The target is a GLPGLI family protein from Bacteroides graminisolvens.

Target sequence: MSTKKHLLISLTLVSSSLFAQNMKVVYQEEMRSFVQMNMSGSTSPKQEHVSKKEMVLLYNNGESVYEPVVNHSDEEAVPVQGSPGMKIVMMGNDVKVYKNQKAKEVISEEFIMDRKFLIVDSLKDYNWQLINEDREINGYKCKKATDKSGQTTAWYCLDVPVNDGPYMFWGLPGLIIQLEHQNKKVTATNIAQVSDSEYPIEKPKEGKKVTRKEFDETMMKKMKEMGMPSAGGANVKVNIIQR

Starting minibinder sequence: GMTFKEKGMIATVEADEKNGEITINVEIPKGTSDEDLQKLLRKILSKLRQFYKLHIIDIEIKNE

This is the structural model for those sequences.
């Protein structure tokens, strides 16, 4: 009877599972921007541009890190330069977000010019409004939630009982499969268990420690010193005037 | 605002906080090649992306 052979194989696999593992979630981020290029006083229609990049959430027992895909031999994608004209590409800086739910702590790595900062913050209570609305996303049966402001929509999967998600977002009774916030849409495409030695969850330690407010003030001050406008935006307008 | 000057081209960078928009105004001499204009715009964007990480996109000049 082959049934006992299958049981023995199963027991062997269970004993092998004693090594430490992390959950790895691959996310695709889409960012929408509008571009307008005007020539010699002519107004052209705004064109929508959608940029994409991959991010990874590593999670174990209330600790997580969210970061760009940079593992092994792969590097960040370089914008395509071979077609006629100039292509506008969102060149996202490497943002890494570490969360510790027990410590109620968030640490983000961000840069101003070439200087690394560690932005230390408290883990936010989003006061999610849970909505009994179902959607299937990439094979995951999800339910809807919105934050108190109504500016963030999350779709979470109860079958993946992990209360975490992209960036600083957390605290739903299932893994966030899709997040919509401002002009970003972030969608989980793969979930796997991985070894913690190859995919570690580590608290960032290098960089100047600041609060979010201090980081923002430093950025604004630096831009003013360089004569740059104080505002940032996802939209770009180019006006070209021949004289 | 930032100012860039190259091969007779003059570019300035402005921000509109109300609309979340960055405006690049470029004055070019007659006869300026699309290649030279594109090189200038890429230089400007390369300088800006350190401050506007998730909000800066590449600019494509399409010759149609």
């Amino acid at each position: 009877m082959s049934t006992k052979k299958h049981l023995l194989i199963s027991l062997t696999l269970v004993s092998s599972s004693l090594f430490a593992q992390n959950m790895k979630v691959v996310y695709q981020e889409e960012m929408r921007s509008f571009v307008q290029m005007n020539m010699s006083g002519s107004t052209s229609p705004k064109q929508e541009h959608v940029s994409k990049k991959e991010m990874v959430l590593l999670y174990n027992n209330g600790e997580s890190v969210y970061e760009p895909v940079v593992n092994h031999s792969d590097e960040e994608a370089v914008p395509v330069q071979g077609s006629p004209g100039m292509k506008i590409v969102m060149m996202g800086n490497d943002v890494k977000v570490y969360k510790n739910q027990k410590a109620k702590e968030v640490i983000s790595e961000e840069f101003i010019m070439d200087r690394k900062f560690l932005i230390v913050d408290s883990l936010k209570d989003y006061n999610w409004q849970l909505i009994n609305e179902d959607r299937e996303i990439n094979g995951y049966k999800c339910k809807k939630a919105t934050d108190k402001s109504g500016q963030t929509t999350a779709w979470y999967c109860l079958d993946v009982p992990v209360n975490d998600g992209p960036y600083m977002f957390w605290g739903l009774p299932g893994l966030i499969i899709q997040l919509e916030h401002q002009n970003k849409k972030v969608t989980a495409t793969n979930i796997a268990q991985v070894s913690d030695s190859e995919y570690p969850i580590e608290k960032p330690k290098e960089g100047k420690k600041v609060t979010r407010k201090e980081f923002d003030e430093t950025m604004m001050k630096k831009m003013k010193e360089m004569g740059m406008p104080s505002a940032g935006g996802a939209n770009v307008k180019v006006n070209i005037i021949q004289r | 605002g930032m100012t860039f000057k190259e091969k007779g081209m003059i570019a300035t960078v402005e921000a509109d906080e109300k609309n979340g928009e960055i405006t690049i105004n470029v004055e070019i001499p007659k006869g300026t090649s699309d290649e030279d204009l594109q090189k200038l715009l890429r230089k400007i964007l390369s300088k800006l992306r350190q401050f506007y990480k998730l909000h800066i996109i590449d600019i494509e000049i399409k010759n149609e």

All structures and binding effects described here are computed predictions, not measurements.

Predicted effect on affinity, G20K/K62V: essentially none. In a binder loop, Gly20 hydrogen-bonds to the backbone of target Ala234, whereas Lys20 bonds to Asn235. On the fourth strand, Lys62 only grazes target Gly85, while Val62 pairs with its backbone and rests against Lys87. These new contacts bring no net gain, and the starting design remains the template.

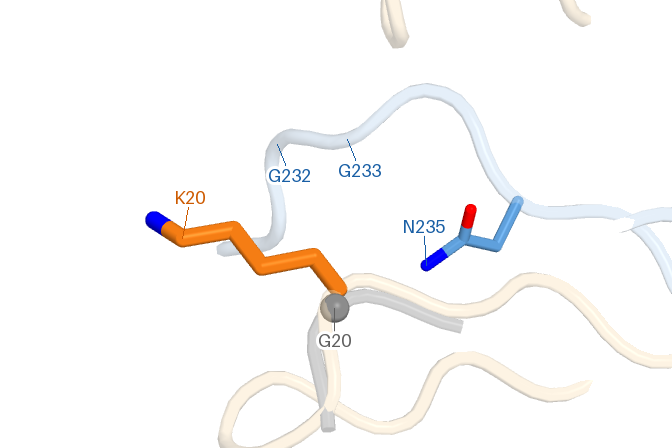
G20K near target Gly232, Gly233 and Asn235, with the old side chain gray, the new one orange and target residues blue. Each close-up shows one of several predicted models, with close polar atoms joined by dashes; the description keeps to bonds found in a majority of the models.

Binding is evaluated for D58Y, which is predicted neither to help nor to hurt. On the binder's fourth strand, both Asp58 and Tyr58 lie against target Val89 and pair with its backbone. The ring finds no additional partner, which may explain the indifference, and the template is unchanged.

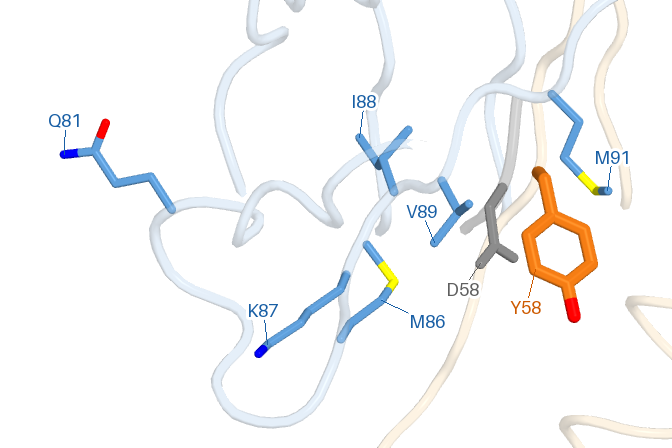
D58Y beside target Lys87, Ile88 and Val89.

For K53P/N63I, modelled binding improves greatly. In the loop after the binder's helix, position 53 makes only glancing contact as either lysine or proline. On the fourth strand, Asn63 has no steady partner, but Ile63 nestles among target Met37, Met39, Met86 and Ile240 and pairs with the backbone of Asn38 and Ser40.

Burying a hydrophobic side chain in this greasy cluster is a plausible source of the gain, although the binder also shifts on the target and neither replacement is tested alone. This variant becomes the template.

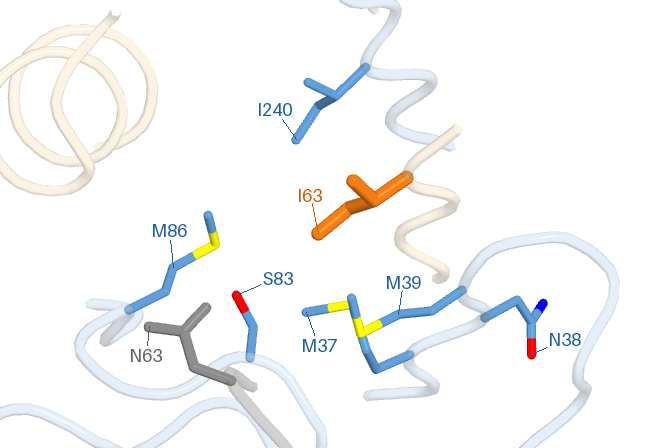
N63I among target Met37, Met39, Met86 and Ile240, with the old binder laid onto the new pose.

With E60P/I63N in place, the model has the binder falling far short of the template. On the fourth strand, Glu60 hydrogen-bonds to target Asn38 and to the backbone of Val236 and Val238. Proline, which has no amide hydrogen to donate, keeps none of these bonds. Asn63 gives up the hydrophobic cluster and only brushes target Met39, and the pose moves. Either loss could be responsible, and both replacements are dropped.

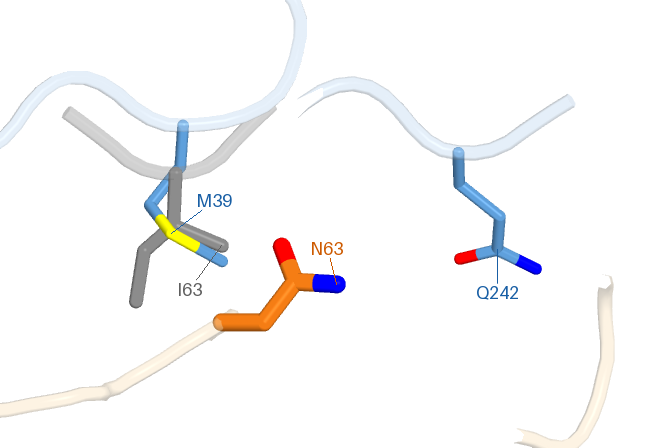
I63N near target Met39 and Gln242, with the old binder laid onto the new pose.

Variant I24L behaves in the model as a severely compromised binder. On the third strand, Ile24 touches target Val236 and Val238 and pairs with the backbone of Lys237 and Asn239. Leucine keeps the pairing but loses Val236, as does binder Leu48. The two isomers are equally large, so shape probably matters, as may isoleucine's stronger preference for strands. Ile24 stays.

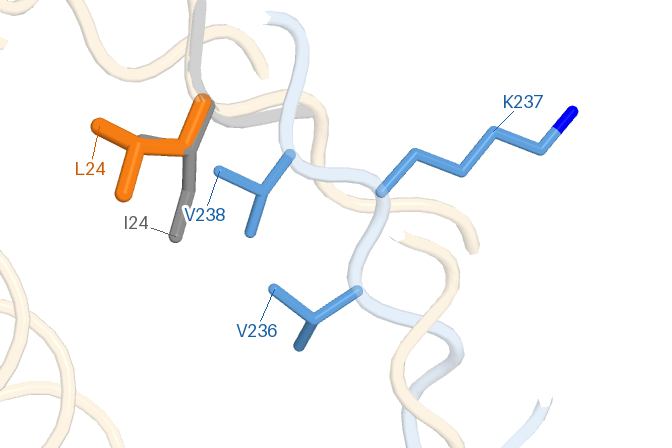
I24L beside target Val236, Lys237 and Val238.

Expected effect on affinity, D34M/L45F: strongly detrimental. Both positions lie in the binder's helix. Met34 makes a firmer contact with target Met86 than Asp34 does, while Phe45 trades Leu45's contact with target Met90 for one with Val236. The bulkier ring may disturb the fit of the helix, but the two effects cannot be separated. Neither replacement is kept.

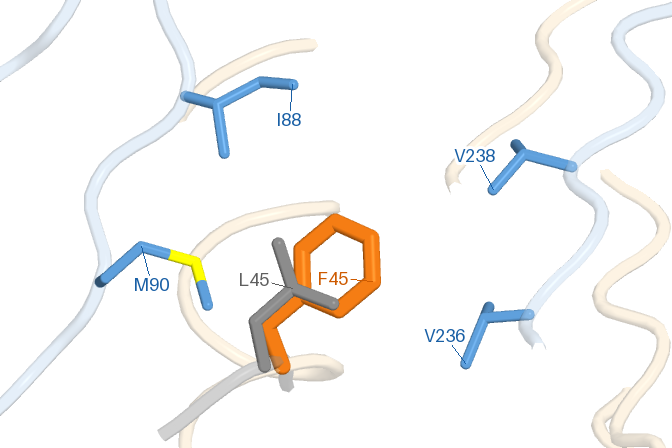
L45F among target Ile88, Met90, Val236 and Val238.

When D16F is evaluated, it is predicted to help binding. On the binder's second strand, Asp16 skims target Gly227 and Pro229, and Phe16 merely skims Pro229, so direct contacts do not explain the gain. The effect may be indirect, since binder Gly1, Met2 and Glu17 pick up contacts with target Met226, Met228 and Pro229, respectively, while some others lapse. Phe16 joins the template.

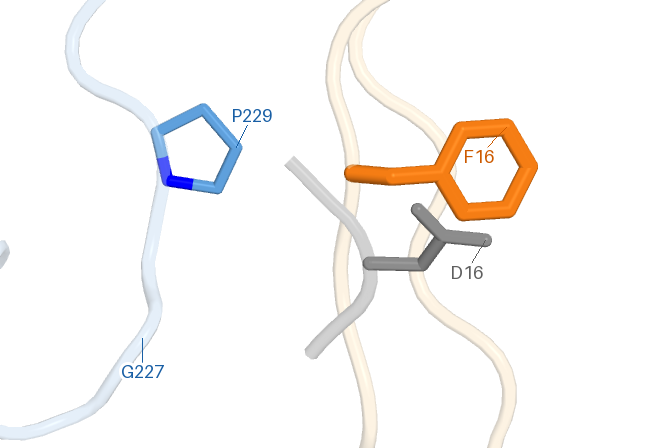
D16F near target Gly227 and Pro229.

In the case of Q38E/D58N, computed binding worsens. In the helix, Glu38 preserves Gln38's contact with target Met86 and its hydrogen bond to the Lys87 backbone. In the template's current pose, binder Asp58 forms a salt bridge with target Lys46. Neutral Asn58 retains the strand pairing but exchanges that bridge for a hydrogen bond to target Asn235. The lost charge is the likelier cause, though this pair cannot establish it, and the template stands.

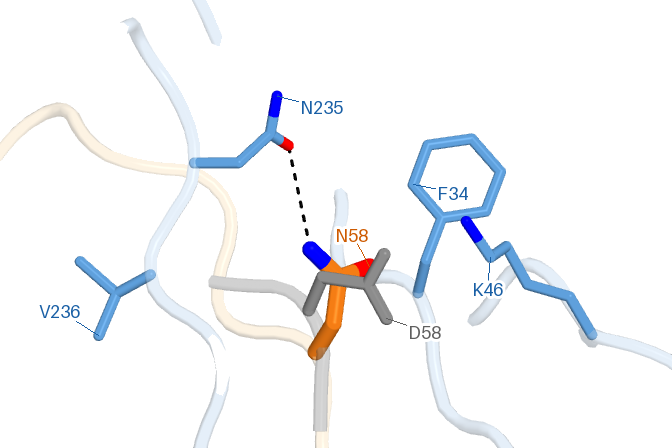
D58N near target Phe34, Lys46 and Asn235.

Carrying L48Q/L54Y, the binder is predicted to underperform the template badly. In the template, Leu48 of the helix leans on target Val238, and Leu54 of the following loop on Gln182. The variant cannot be placed reliably on the target, so its contacts are unknown. A polar glutamine may suit the valine poorly, or the tyrosine may crowd the loop. Both leucines are retained.

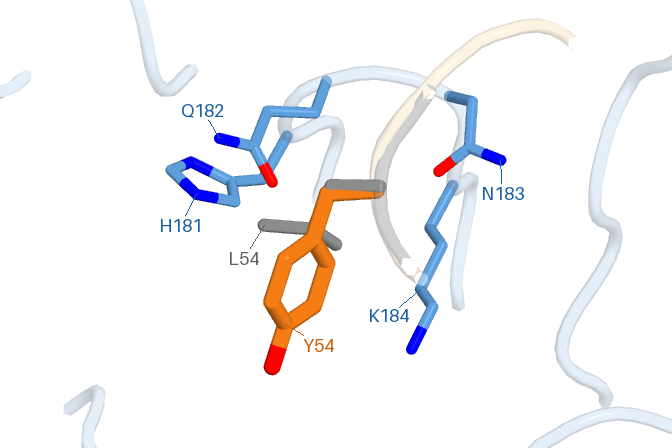
L54Y near target His181, Gln182, Asn183 and Lys184.

Variant Y52R is modelled as a much poorer binder. From the loop after the helix, Tyr52 fits against target Met223 and Val236 and hydrogen-bonds to the Pro229 backbone. Arg52 loses all of this and lies against target Phe111 in a shifted pose. The site seems to suit a ring with a polar tip better than a flexible, charged chain, and Tyr52 stays.

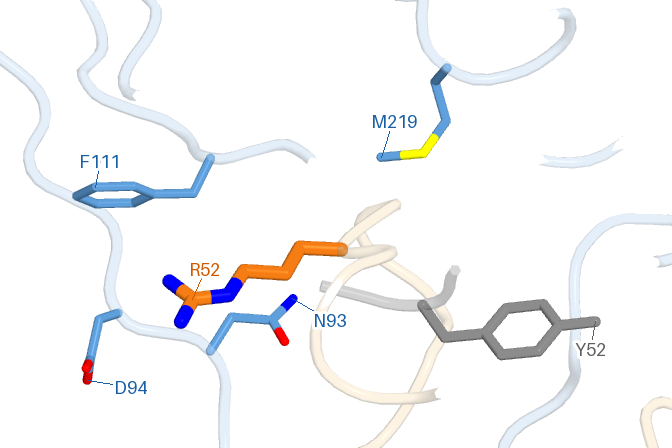
Y52R near target Asn93, Asp94, Phe111 and Met219, with the old binder laid onto the new pose.

Predicted effect on affinity, D58N alone: detrimental. The fourth strand still pairs with target Val236 and Val238, and Asn58 reaches target Phe34 and Asn235, but the salt bridge to Lys46 is gone. This replacement is therefore enough to cause a decline without Q38E. The charge appears useful in this pose; the neutral result for D58Y comes from the earlier pose, where position 58 faces target Val89. The template keeps Asp58.

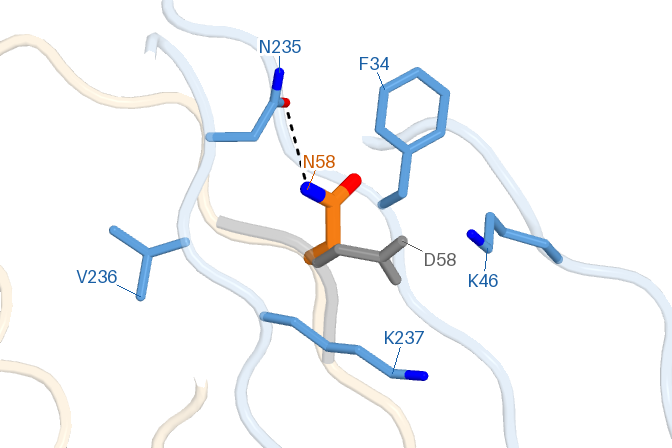
D58N among target Phe34, Lys46, Asn235 and Lys237.

Evaluation of E17D/I57M suggests that it greatly hurts binding. On the second strand, the shorter Asp17 loses Glu17's contact with target Pro229. On the fourth, Met57 still touches target Val236 but lacks Ile57's backbone pairing with Phe34, and the binder shifts. Reduced reach at one position or a looser strand at the other could account for this, and the variant is discarded.

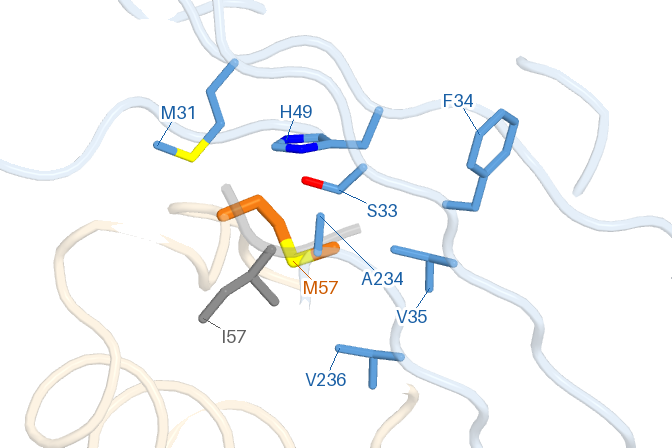
I57M near target Phe34, Val35 and Val236, with the old binder laid onto the new pose.

For V13D/F16H, predicted binding worsens sharply. Old and new side chains at these second-strand positions only graze target Met228 and Pro229, so direct contacts offer little explanation. Aspartate is a poor strand former and may unsettle the binder's own sheet, while histidine may forfeit whatever Phe16 contributes. The template is unchanged.

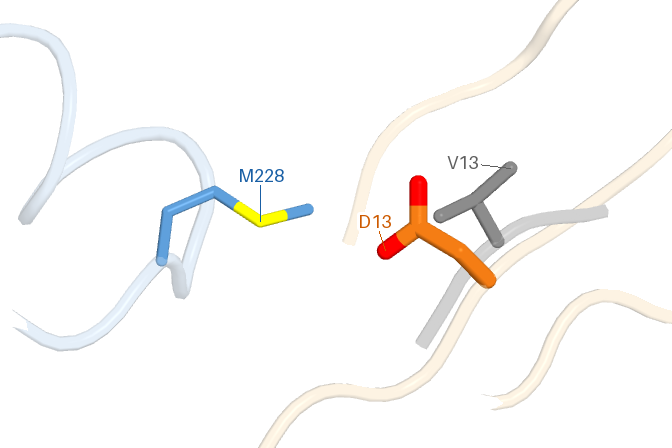
V13D beside target Met228.

With V26S/L37R in place, the binder is expected to outbind the template. On the third strand, Ser26 preserves Val26's contact with target Ile240 and its backbone pairing with Asn239 and Ile241. In the helix, Arg37 touches target Met86, as Leu37 does, and adds a hydrogen bond to Gln242.

Arginine's long aliphatic stem and polar tip can serve both roles, which may explain the gain. However, Ser26 could also contribute, as could new contacts from binder Glu27, Leu45 and Ser46. Both replacements enter the template.

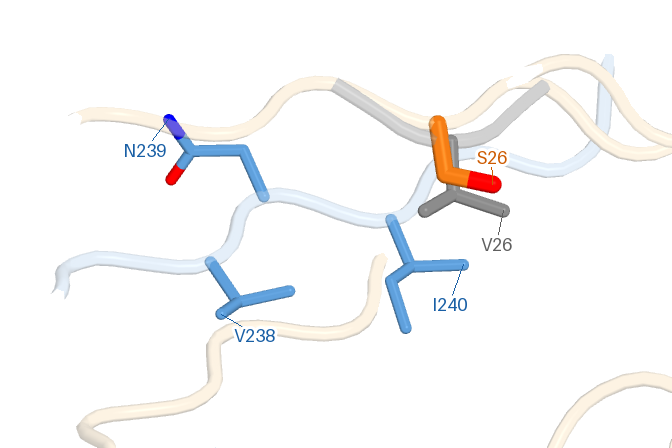
V26S beside target Val238, Asn239 and Ile240.

Variant I61L acts as a greatly weakened binder in the prediction. On the fourth strand, Ile61 touches target Met37 and pairs with the backbone of Gln36 and Asn38. Leu61 adds a contact with target Ile240 but loses the Gln36 pairing, and binder Ile28 loses its backbone bond to target Arg243. As at position 24, branching close to the backbone seems to suit the shared sheet, so isoleucine stays.

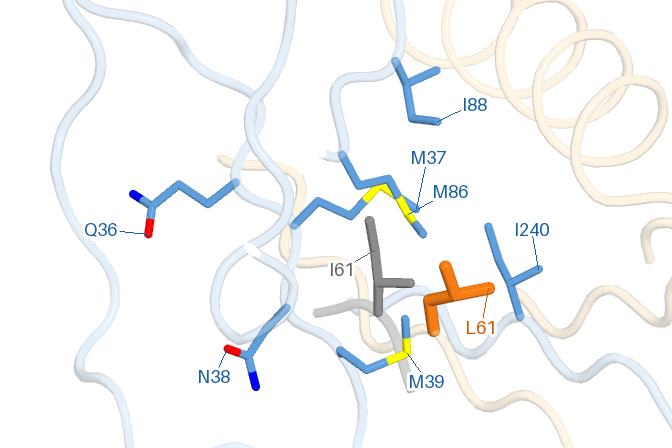
I61L among target Gln36, Met37, Asn38 and Ile240.

Computed effect on affinity, F51W/I59P: strongly detrimental. At the end of the helix, Phe51 sits among target Met113, Met219, Met223, Met226 and Met228. On the fourth strand, Ile59 pairs with the backbone of target Phe34 and Gln36 and touches Val35 and Met90. The model finds no trustworthy placement for the variant. Proline would be expected to interrupt the pairing, and tryptophan may overfill the methionine pocket, but neither is tested separately. Both are dropped.

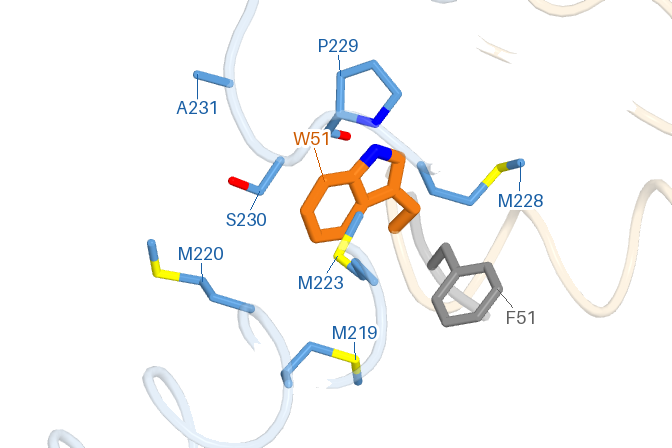
F51W near target Met219, Met223 and Met228, with the variant laid onto the earlier design's pose.

The best design carries D16F/V26S/L37R/K53P/N63I and is predicted to bind far better than the starting one, with a confidently modelled interface.

Final sequence: GMTFKEKGMIATVEAFEKNGEITINSEIPKGTSDEDRQKLLRKILSKLRQFYPLHIIDIEIKIE

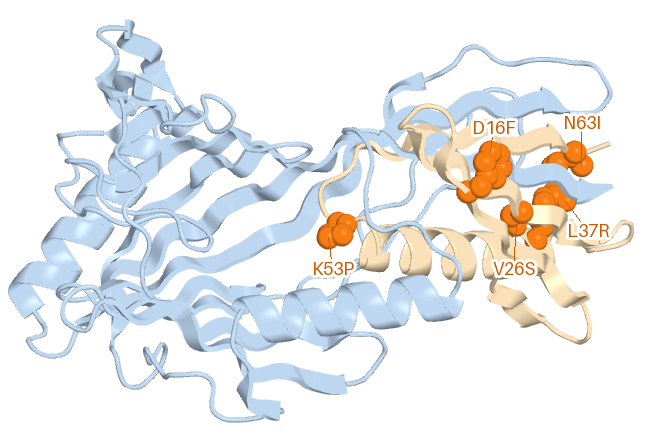
The whole final complex, with the target pale blue, the binder pale orange and side chains that differ from the start as orange spheres.

The predictions favor a binder that shares a sheet with this target. Binder residues 22 to 28 pair with target Lys237 to Arg243, while residues 56 to 64 pair with both Phe34 to Ser40 and Ala234 to Gln242. Isoleucine is preferred over leucine at binder positions 24 and 61, and the better designs have a hydrophobic residue at 63, facing target Met37 and Met39.

Around this sheet, the model favors keeping binder Phe51 in the methionine pocket, Tyr52 against target Met223 and Val236, and an acidic residue at 58 near target Lys46 and Lys237. Phe16 helps for unclear reasons. The support for binder Phe51, Ile63, Leu45, Leu48 and Arg37 comes only from paired replacements and is less certain.

The changes to avoid, on these predictions, are proline within the pairing strands, polar or charged residues at hydrophobic anchors such as binder positions 48, 52 and 63, and removal of the charge at 58 once it faces target Lys46.